The target is human phosphatidylinositol 4-phosphate 3-kinase C2 domain-containing subunit alpha.

Target sequence: SNADEPILSFSPKTYSFRQDGRIKEVSVFTYHKKYNPDKHYIYVVRILREGQIEPSFVFRTFDEFQELHNKLSIIFPLWKLPGFPNRMVLGRTHIKDVAAKRKIELNSYLQSLMNASTDVAECDLVCTFFHPLLRDEKAEGIA

Starting minibinder: MSKKQEAEDFVEMLKNLSPLDRAALEAGLRELRAAEKPSRAQISDFMAFLAWLLRRYQRRKRAQ

The predicted pose of the binder on its target:
Amino acid sequence: SNADEPILSFSPKTYSFRQDGRIKEVSVFTYHKKYNPDKHYIYVVRILREGQIEPSFVFRTFDEFQELHNKLSIIFPLWKLPGFPNRMVLGRTHIKDVAAKRKIELNSYLQSLMNASTDVAECDLVCTFFHPLLRDEKAEGIA
Amino acid sequence: MSKKQEAEDFVEMLKNLSPLDRAALEAGLRELRAAEKPSRAQISDFMAFLAWLLRRYQRRKRAQ
């Protein structure tokens, strides 16, 4: 219907774990800076689903993680969400560049999310966040 | 598939990586090289990413 909007702005529709399969493991594998259309970071997320021997990967920007977090806060207002990484971090620790610190923080965020109650960890919003987009599967792999 | 065919597919995949995939592969490699002693998990994750790129490339070839 005209009132139905995508649950996440960057996904074409809503997906469920009944369709996609439950996630056993998730982690942030790596990241890189991207300049088009504007300067931002993209993160490569590793996903291992139940019944899979080998993981799959999706590409998500920091803003897409932020949208996930913001919407989870609305849907689960009583759940104590893990702290979400600060967009404006320049460091209390100058061990590595900002992107390396961000990878660790987002990985920790995902670990906390997936270890939350089943209601949170397996909701359609989370499933849709991890559902492959065209950028993850086909258009970006053509020469 | 045979080891020769897999190696040929791997080389061809590397030649045809999109900018996004190439940047991700290079970033993963930089993380391994930055570690003085990369862990088994780090190496395994990088190898899994390479394998995933290859599987995706092979799926695309078959779909054409």

All structures and outcomes here are computed predictions, untested by experiment.

The first variant changes the binder's phenylalanine 49 to isoleucine and tryptophan 52 to tyrosine, both in helix 3. Phe49 lies against target Phe29, Val44 and Phe57, and Trp52 against target Ser56, Phe57 and Phe59. I read the prediction as a large loss for binding against the starting design, which remains the incumbent. No reliable pose emerges. Smaller side chains may cover this hydrophobic strand surface too thinly.

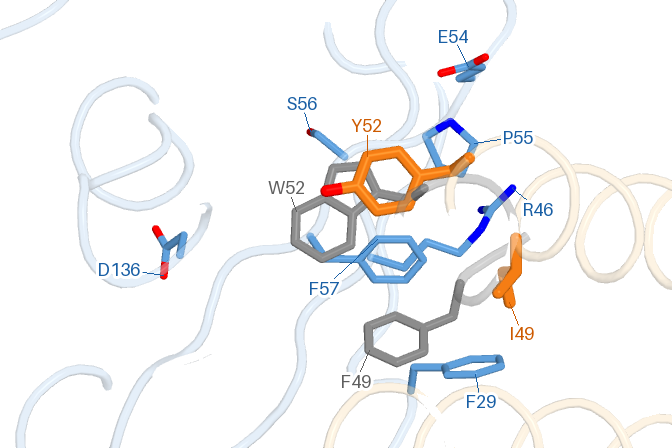
Phe49 to Ile and Trp52 to Tyr near target Phe29 and Phe57, with old side chains gray, new ones orange and target residues blue. Here and below, any dashes link polar atoms that lie close in one sampled model; a bond that most other predictions lack is treated as absent in the text.

Next come glutamate 31 to lysine and phenylalanine 46 to tyrosine. Glu31, in helix 2, hydrogen-bonds to target Thr30 and forms a salt bridge with target Lys103; Phe46 touches target Phe29. Predicted binding is far worse than the incumbent's. The model cannot place the binder with confidence. A lysine facing Lys103 could turn attraction into repulsion, though the tyrosine may contribute.

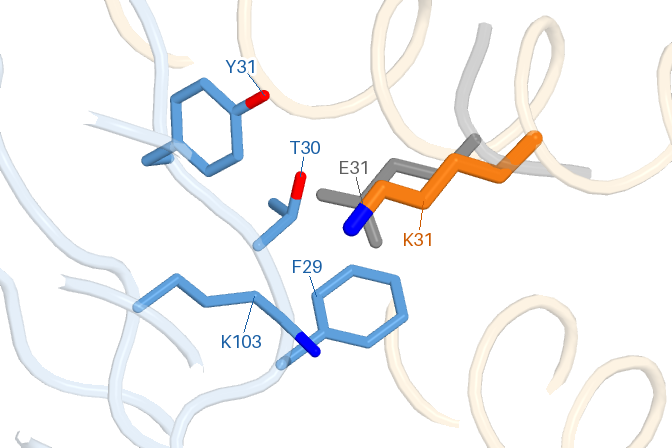
Glu31 to Lys near target Thr30 and Lys103.

Alanine 23 to phenylalanine is paired with phenylalanine 49 to methionine. Ala23 rests against target His32, and Phe49 against target Phe29, Val44 and Phe57. Variant versus incumbent on predicted binding: a wide advantage to the incumbent. The pose is uncertain. A ring at 23 may crowd His32, while methionine lacks the flat face that Phe49 offers its aromatic neighbours.

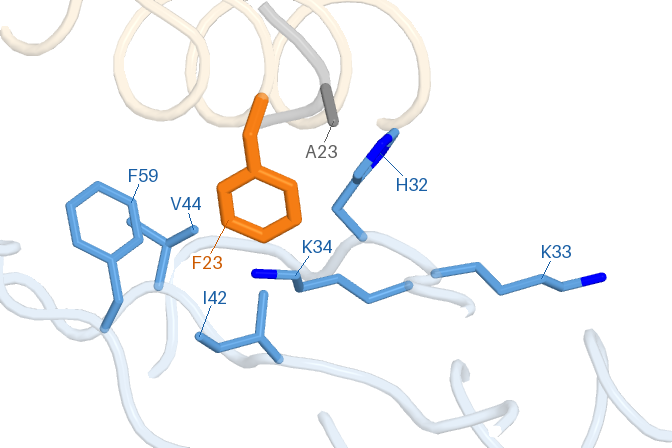
Ala23 to Phe near target His32.

This variant changes leucine 20 to methionine and phenylalanine 49 to histidine. Leu20 contacts target His32, Phe59 and Glu140, and Phe49 the patch around target Phe57. Predicted engagement with the target likely fades. Met20 meets target Phe59 and Ala139; His49 keeps target Phe29 and Phe57 but loses Val44. Binder Phe46, Trp52 and Arg55 also shed contacts, suggesting that helix 3 sits less snugly.

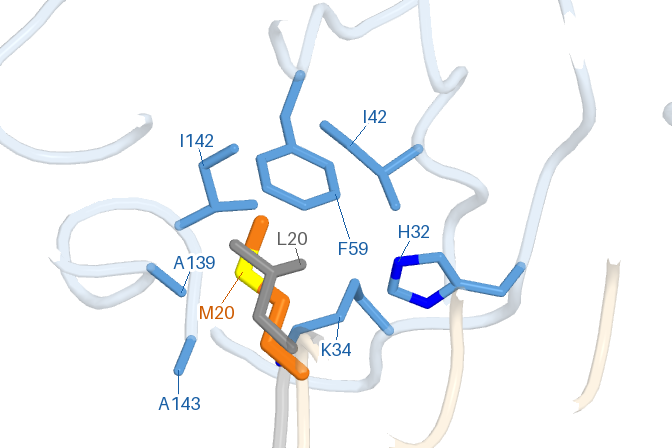
Leu20 to Met near target His32, Phe59 and Ala139.

Glycine 28 to arginine comes with glutamate 31 to serine. Gly28 grazes target Phe29 and Thr30, while Glu31 holds target Thr30 and Lys103. By the model, the pair probably impairs binding severely. No dependable pose results. Serine cannot form the salt bridge, and arginine adds bulk and positive charge nearby; either could be responsible.

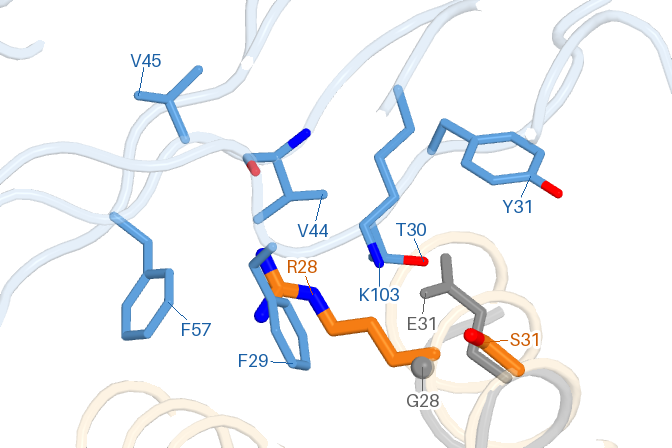
Glu31 to Ser and Gly28 to Arg, overlaid on the earlier pose, near target Phe29, Thr30 and Lys103.

Alanine 23 to phenylalanine returns, now with arginine 56 to aspartate. Ala23 touches target His32; Arg56 hydrogen-bonds to the backbone of target Asp136 and lies along Glu137. Flag on this pair: possible large loss of predicted affinity. The binder finds no convincing placement. The phenylalanine is again suspect, but an aspartate beside acidic target residues could also be costly.

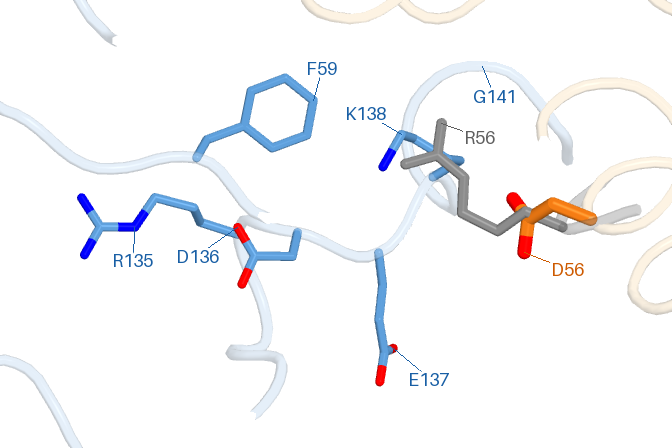
Arg56 to Asp near target Asp136 and Glu137.

The edits here are glycine 28 to tyrosine and glutamate 31 to aspartate. Gly28 skims target Phe29 and Thr30, and Glu31 bridges to target Lys103. As I see it, the model indicates a loss for binding. Tyr28 now presses against Phe29 and Thr30, but Asp31 only brushes Thr30 and makes no salt bridge. Binder Phe46 and Phe49 lose contacts too. Aspartate may be too short, or the tyrosine may displace the helices.

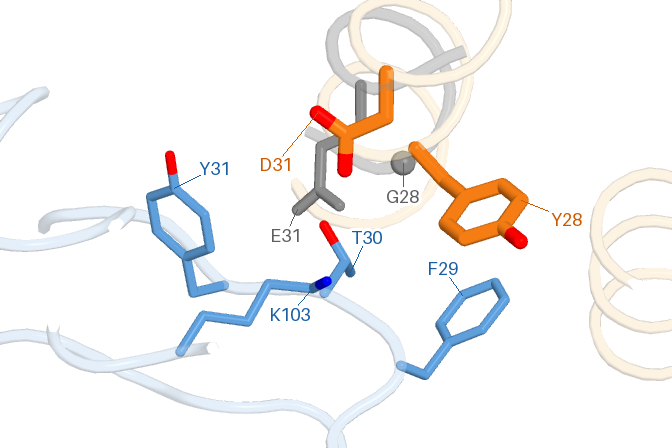
Glu31 to Asp and Gly28 to Tyr near target Phe29, Thr30 and Lys103.

Phenylalanine 46 to methionine is combined with alanine 63 to glutamate. Phe46 leans on target Phe29, whereas Ala63 has no lasting target contact. Predicted binding is better than the incumbent's, and both edits carry forward. Met46 keeps the Phe29 contact, Glu63 stays clear of the target, and binder Phe49 loses target Val44. These contacts do not explain the gain.

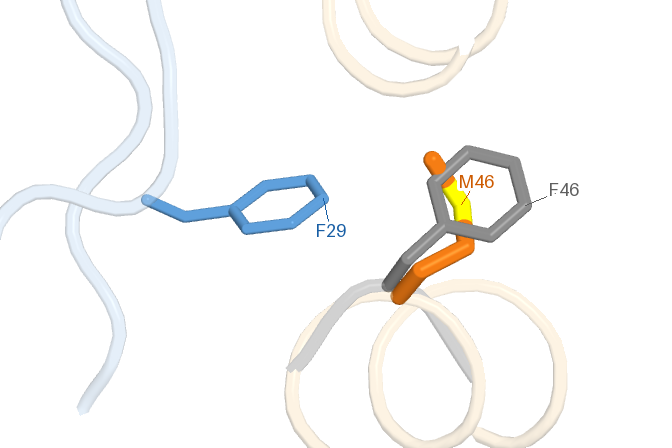
Phe46 to Met beside target Phe29.

Next are alanine 24 to threonine and alanine 41 to lysine. Ala24, in helix 2, touches target Phe59; Ala41, in helix 3, contacts nothing consistently. Variant versus incumbent on predicted binding: advantage to the variant, and both edits are kept. Thr24 meets target Phe29 and Val44 and hydrogen-bonds to His32, while Lys41 grazes target Ser27. Binder Leu20 trades target Ile42 for Ile142. Threonine's methyl and hydroxyl plausibly suit this partly polar site, though its effect is not isolated.

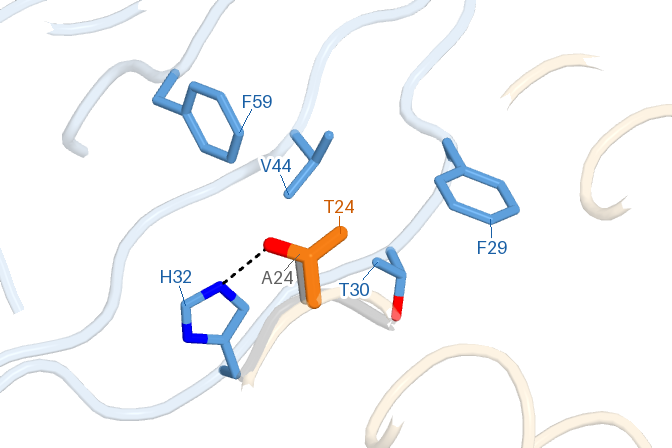
Ala24 to Thr near target Phe29, His32 and Val44.

Threonine 24 to isoleucine accompanies tryptophan 52 to phenylalanine. Thr24 touches target Phe29 and Val44 and bonds to His32; Trp52 covers target Ser56 and Phe57. Predicted engagement likely fades sharply. Ile24 contacts target His32, Val44 and Phe59 without a hydrogen bond, and Phe52 retains only Phe57. The missing hydroxyl and the smaller ring may both matter.

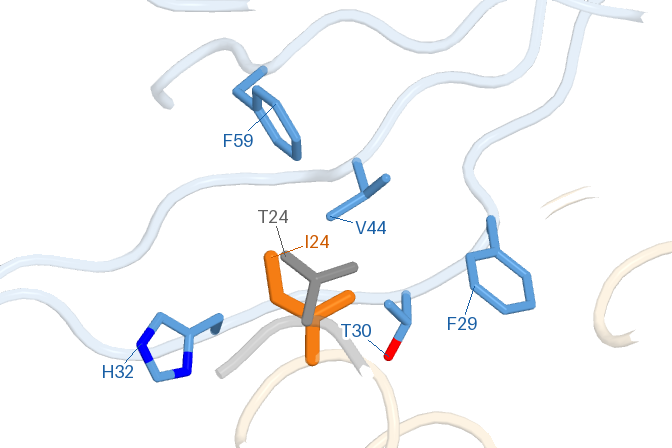
Thr24 to Ile near target His32, Val44 and Phe59.

This variant changes methionine 46 to glutamate and arginine 60 to glutamate. Met46 touches target Phe29; Arg60 bonds to the backbone of target Glu137 and lies against Lys138. The computed result is that the pair probably impairs binding greatly. Glu46 hardly reaches Phe29, Glu60 bonds to the backbone of target Ala139, and binder Arg59 loses its salt bridge to Glu137. Negative charge may suit neither the aromatic ring nor this acid-rich stretch.

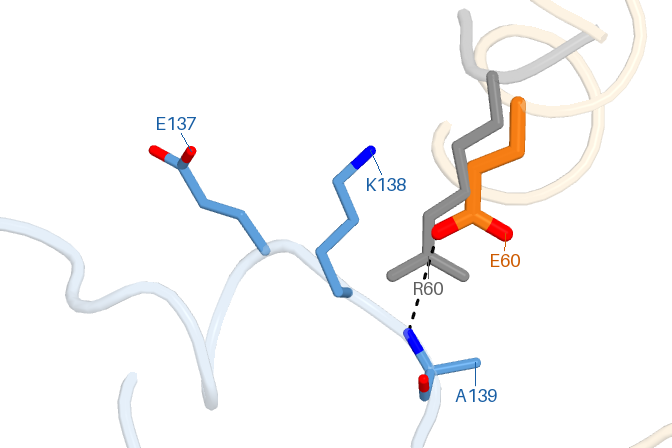
Arg60 to Glu near target Glu137, Lys138 and Ala139.

Lysine 41 to asparagine is paired with alanine 48 to leucine. Lys41 brushes target Ser27, and Ala48 sits against target Pro55. Flag on these edits: possible steep drop in predicted affinity. Asn41 has no steady contact, and Leu48 still touches Pro55. The contacts say little, though leucine may be too bulky there and asparagine is a poorer helix former than lysine.

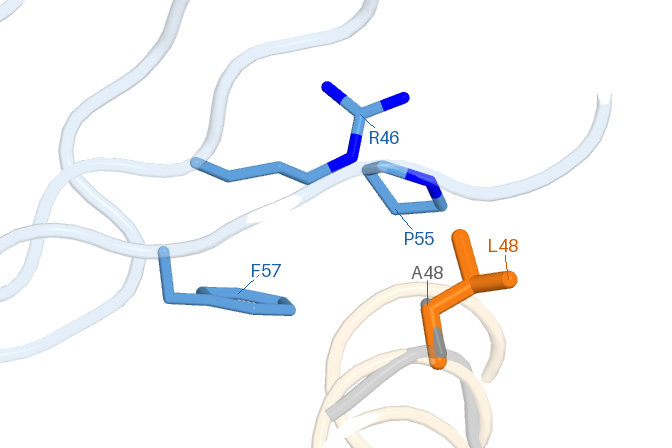
Ala48 to Leu near target Pro55.

Glutamate 31 to methionine comes with aspartate 45 to glycine. Glu31 engages target Thr30 and Lys103; Asp45 touches target Phe29 and forms a salt bridge with target Arg46. To my eye, the prediction is a heavy loss for binding. The model settles on no trustworthy pose. Removing both salt bridges is a plausible cause, and glycine may also loosen helix 3.

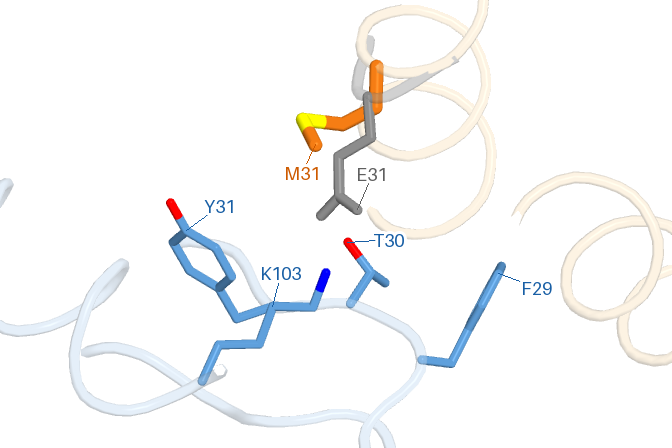
Glu31 to Met, overlaid on the earlier pose, near target Thr30 and Lys103.

Next come alanine 23 to glutamate and arginine 56 to glutamine. Ala23 contacts target His32, and Arg56 the target's Asp136 backbone and Glu137. Predicted binding is on par with that of the incumbent, which stays. Glu23 still touches His32, Gln56 only skims Glu137, and binder Arg59 loses its salt bridge. The backbone bond from Arg56 seems dispensable, unless Glu23 compensates.

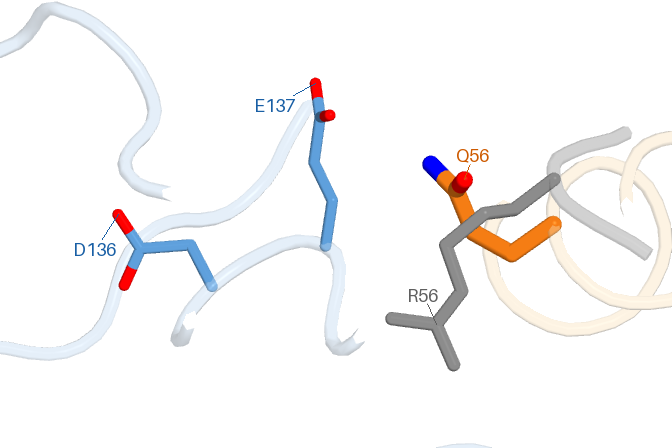
Arg56 to Gln near target Asp136 and Glu137.

The edits are aspartate 45 to asparagine and arginine 60 to asparagine. Asp45 meets target Phe29 and Arg46, and Arg60 target Glu137 and Lys138. Variant versus incumbent on predicted binding: a tie, so neither edit is kept. Asn45 retains Phe29 and hydrogen-bonds to Arg46, while Asn60 preserves the bond to the Glu137 backbone. Neutral hydrogen bonding apparently suffices at both sites.

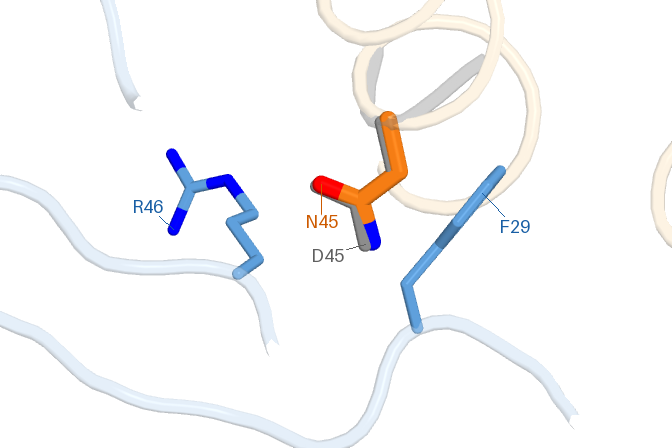
Asp45 to Asn near target Phe29 and Arg46.

Alanine 27 to glutamine accompanies lysine 41 to alanine. Ala27 lightly touches target Thr30, Tyr31 and His32, and Lys41 target Ser27. Predicted engagement likely weakens. Gln27 lies against Tyr31 and hydrogen-bonds to it, and Ala41 makes no steady contact. Binder Trp52 gains target Phe59, but Thr24 loses target Phe29. Glutamine may shift helix 2, or Lys41 may matter more than its faint contact suggests.

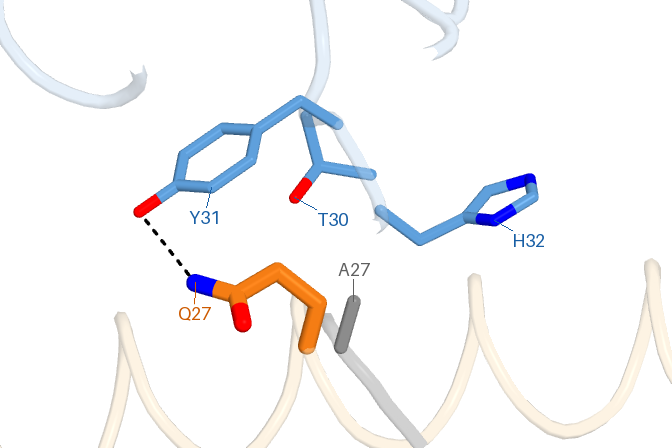
Ala27 to Gln near target Thr30, Tyr31 and His32.

This variant changes glycine 28 to alanine and arginine 60 to leucine. Gly28 grazes target Phe29 and Thr30; Arg60 holds the target's Glu137 backbone and touches Lys138. In the model, the pair probably improves binding, and both edits carry forward. Ala28 rests on Phe29, which binder Met46 no longer contacts, and Leu60 keeps Lys138 without the hydrogen bond. Alanine may fill a small gap and steady helix 2, while leucine may suit the nonpolar stem of the lysine.

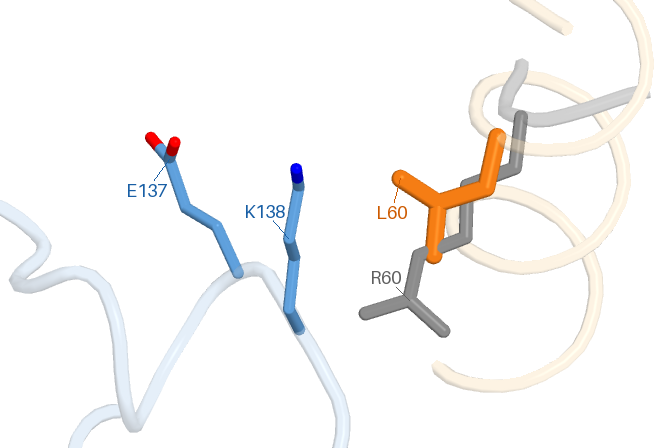
Arg60 to Leu near target Glu137 and Lys138.

Serine 18 to leucine is combined with phenylalanine 49 to tryptophan. Ser18, in a loop, skims target Ala139 and Glu140; Phe49 contacts target Phe29 and Phe57. Flag on this pair: possible major loss of predicted affinity. Leu18 touches Ala139 and Trp49 keeps both aromatic partners, so the contacts leave the loss unexplained. The larger ring may fit poorly, or leucine may disturb the loop.

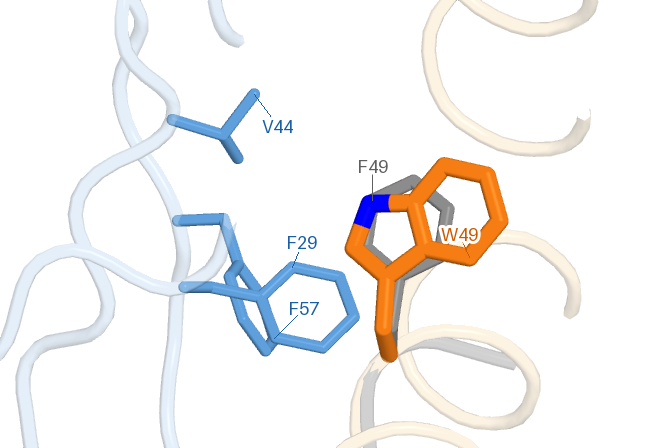
Phe49 to Trp near target Phe29, Val44 and Phe57.

Arginine 55 to lysine comes with arginine 59 to leucine. In the incumbent, these arginines only brush target Glu54 and Glu137, respectively. I read this as a predicted loss for binding. Lys55 forms a salt bridge with Glu54, while Leu59 has no lasting contact. An exposed salt bridge may be worth little, and the positive charge at 59 may have helped near the target's acids.

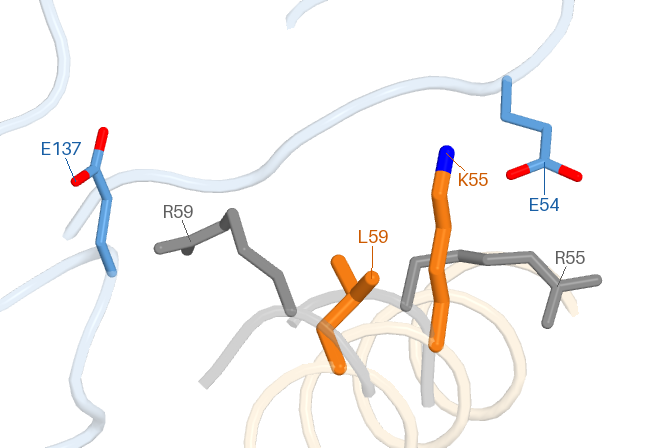
Arg55 to Lys and Arg59 to Leu near target Glu54 and Glu137.

The best design overall carries Thr24, Ala28, Lys41, Met46, Leu60 and Glu63. It has a confidently modelled interface and is predicted to bind far better than the start.

Final sequence: MSKKQEAEDFVEMLKNLSPLDRATLEAALRELRAAEKPSRKQISDMMAFLAWLLRRYQRLKREQ

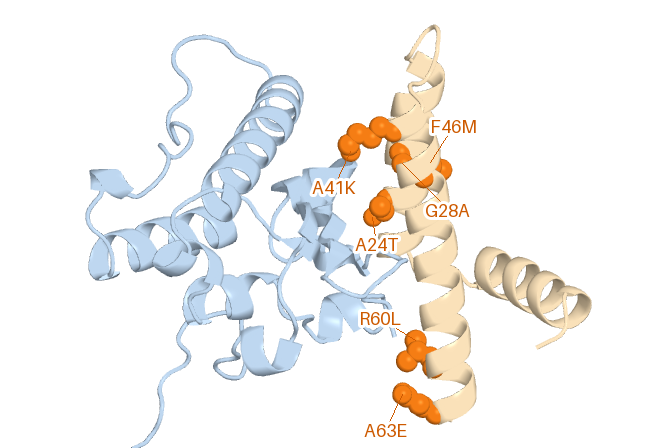
The final complex, with the target pale blue, the binder pale orange and side chains that differ from the start as orange spheres.

Because edits came in pairs, each preference is an inference. The predictions favor a hydrophobic centre, with binder Phe49 against target Phe29 and Phe57, Trp52 against target Ser56 and Phe57, and Leu20 against target His32 and Phe59. Every variant replacing one of these fares worse. Around that centre they favor small binder side chains: threonine at 24 to bond with target His32 and touch Val44, alanine at 28 against target Phe29, and alanine at 27 and 48.

At the rim, the predictions favor binder Glu31 reaching target Thr30 and Lys103, and aspartate or asparagine at binder position 45 for target Arg46. The end of helix 3 is more forgiving, accepting glutamine at 56 and asparagine or leucine at 60. The predictions argue against acids at binder positions 46, 56 and 60, phenylalanine at 23, long or bulky side chains at 28 and 48, and giving up Lys41. An added contact alone is a poor guide, since several variants gain one and still fall behind.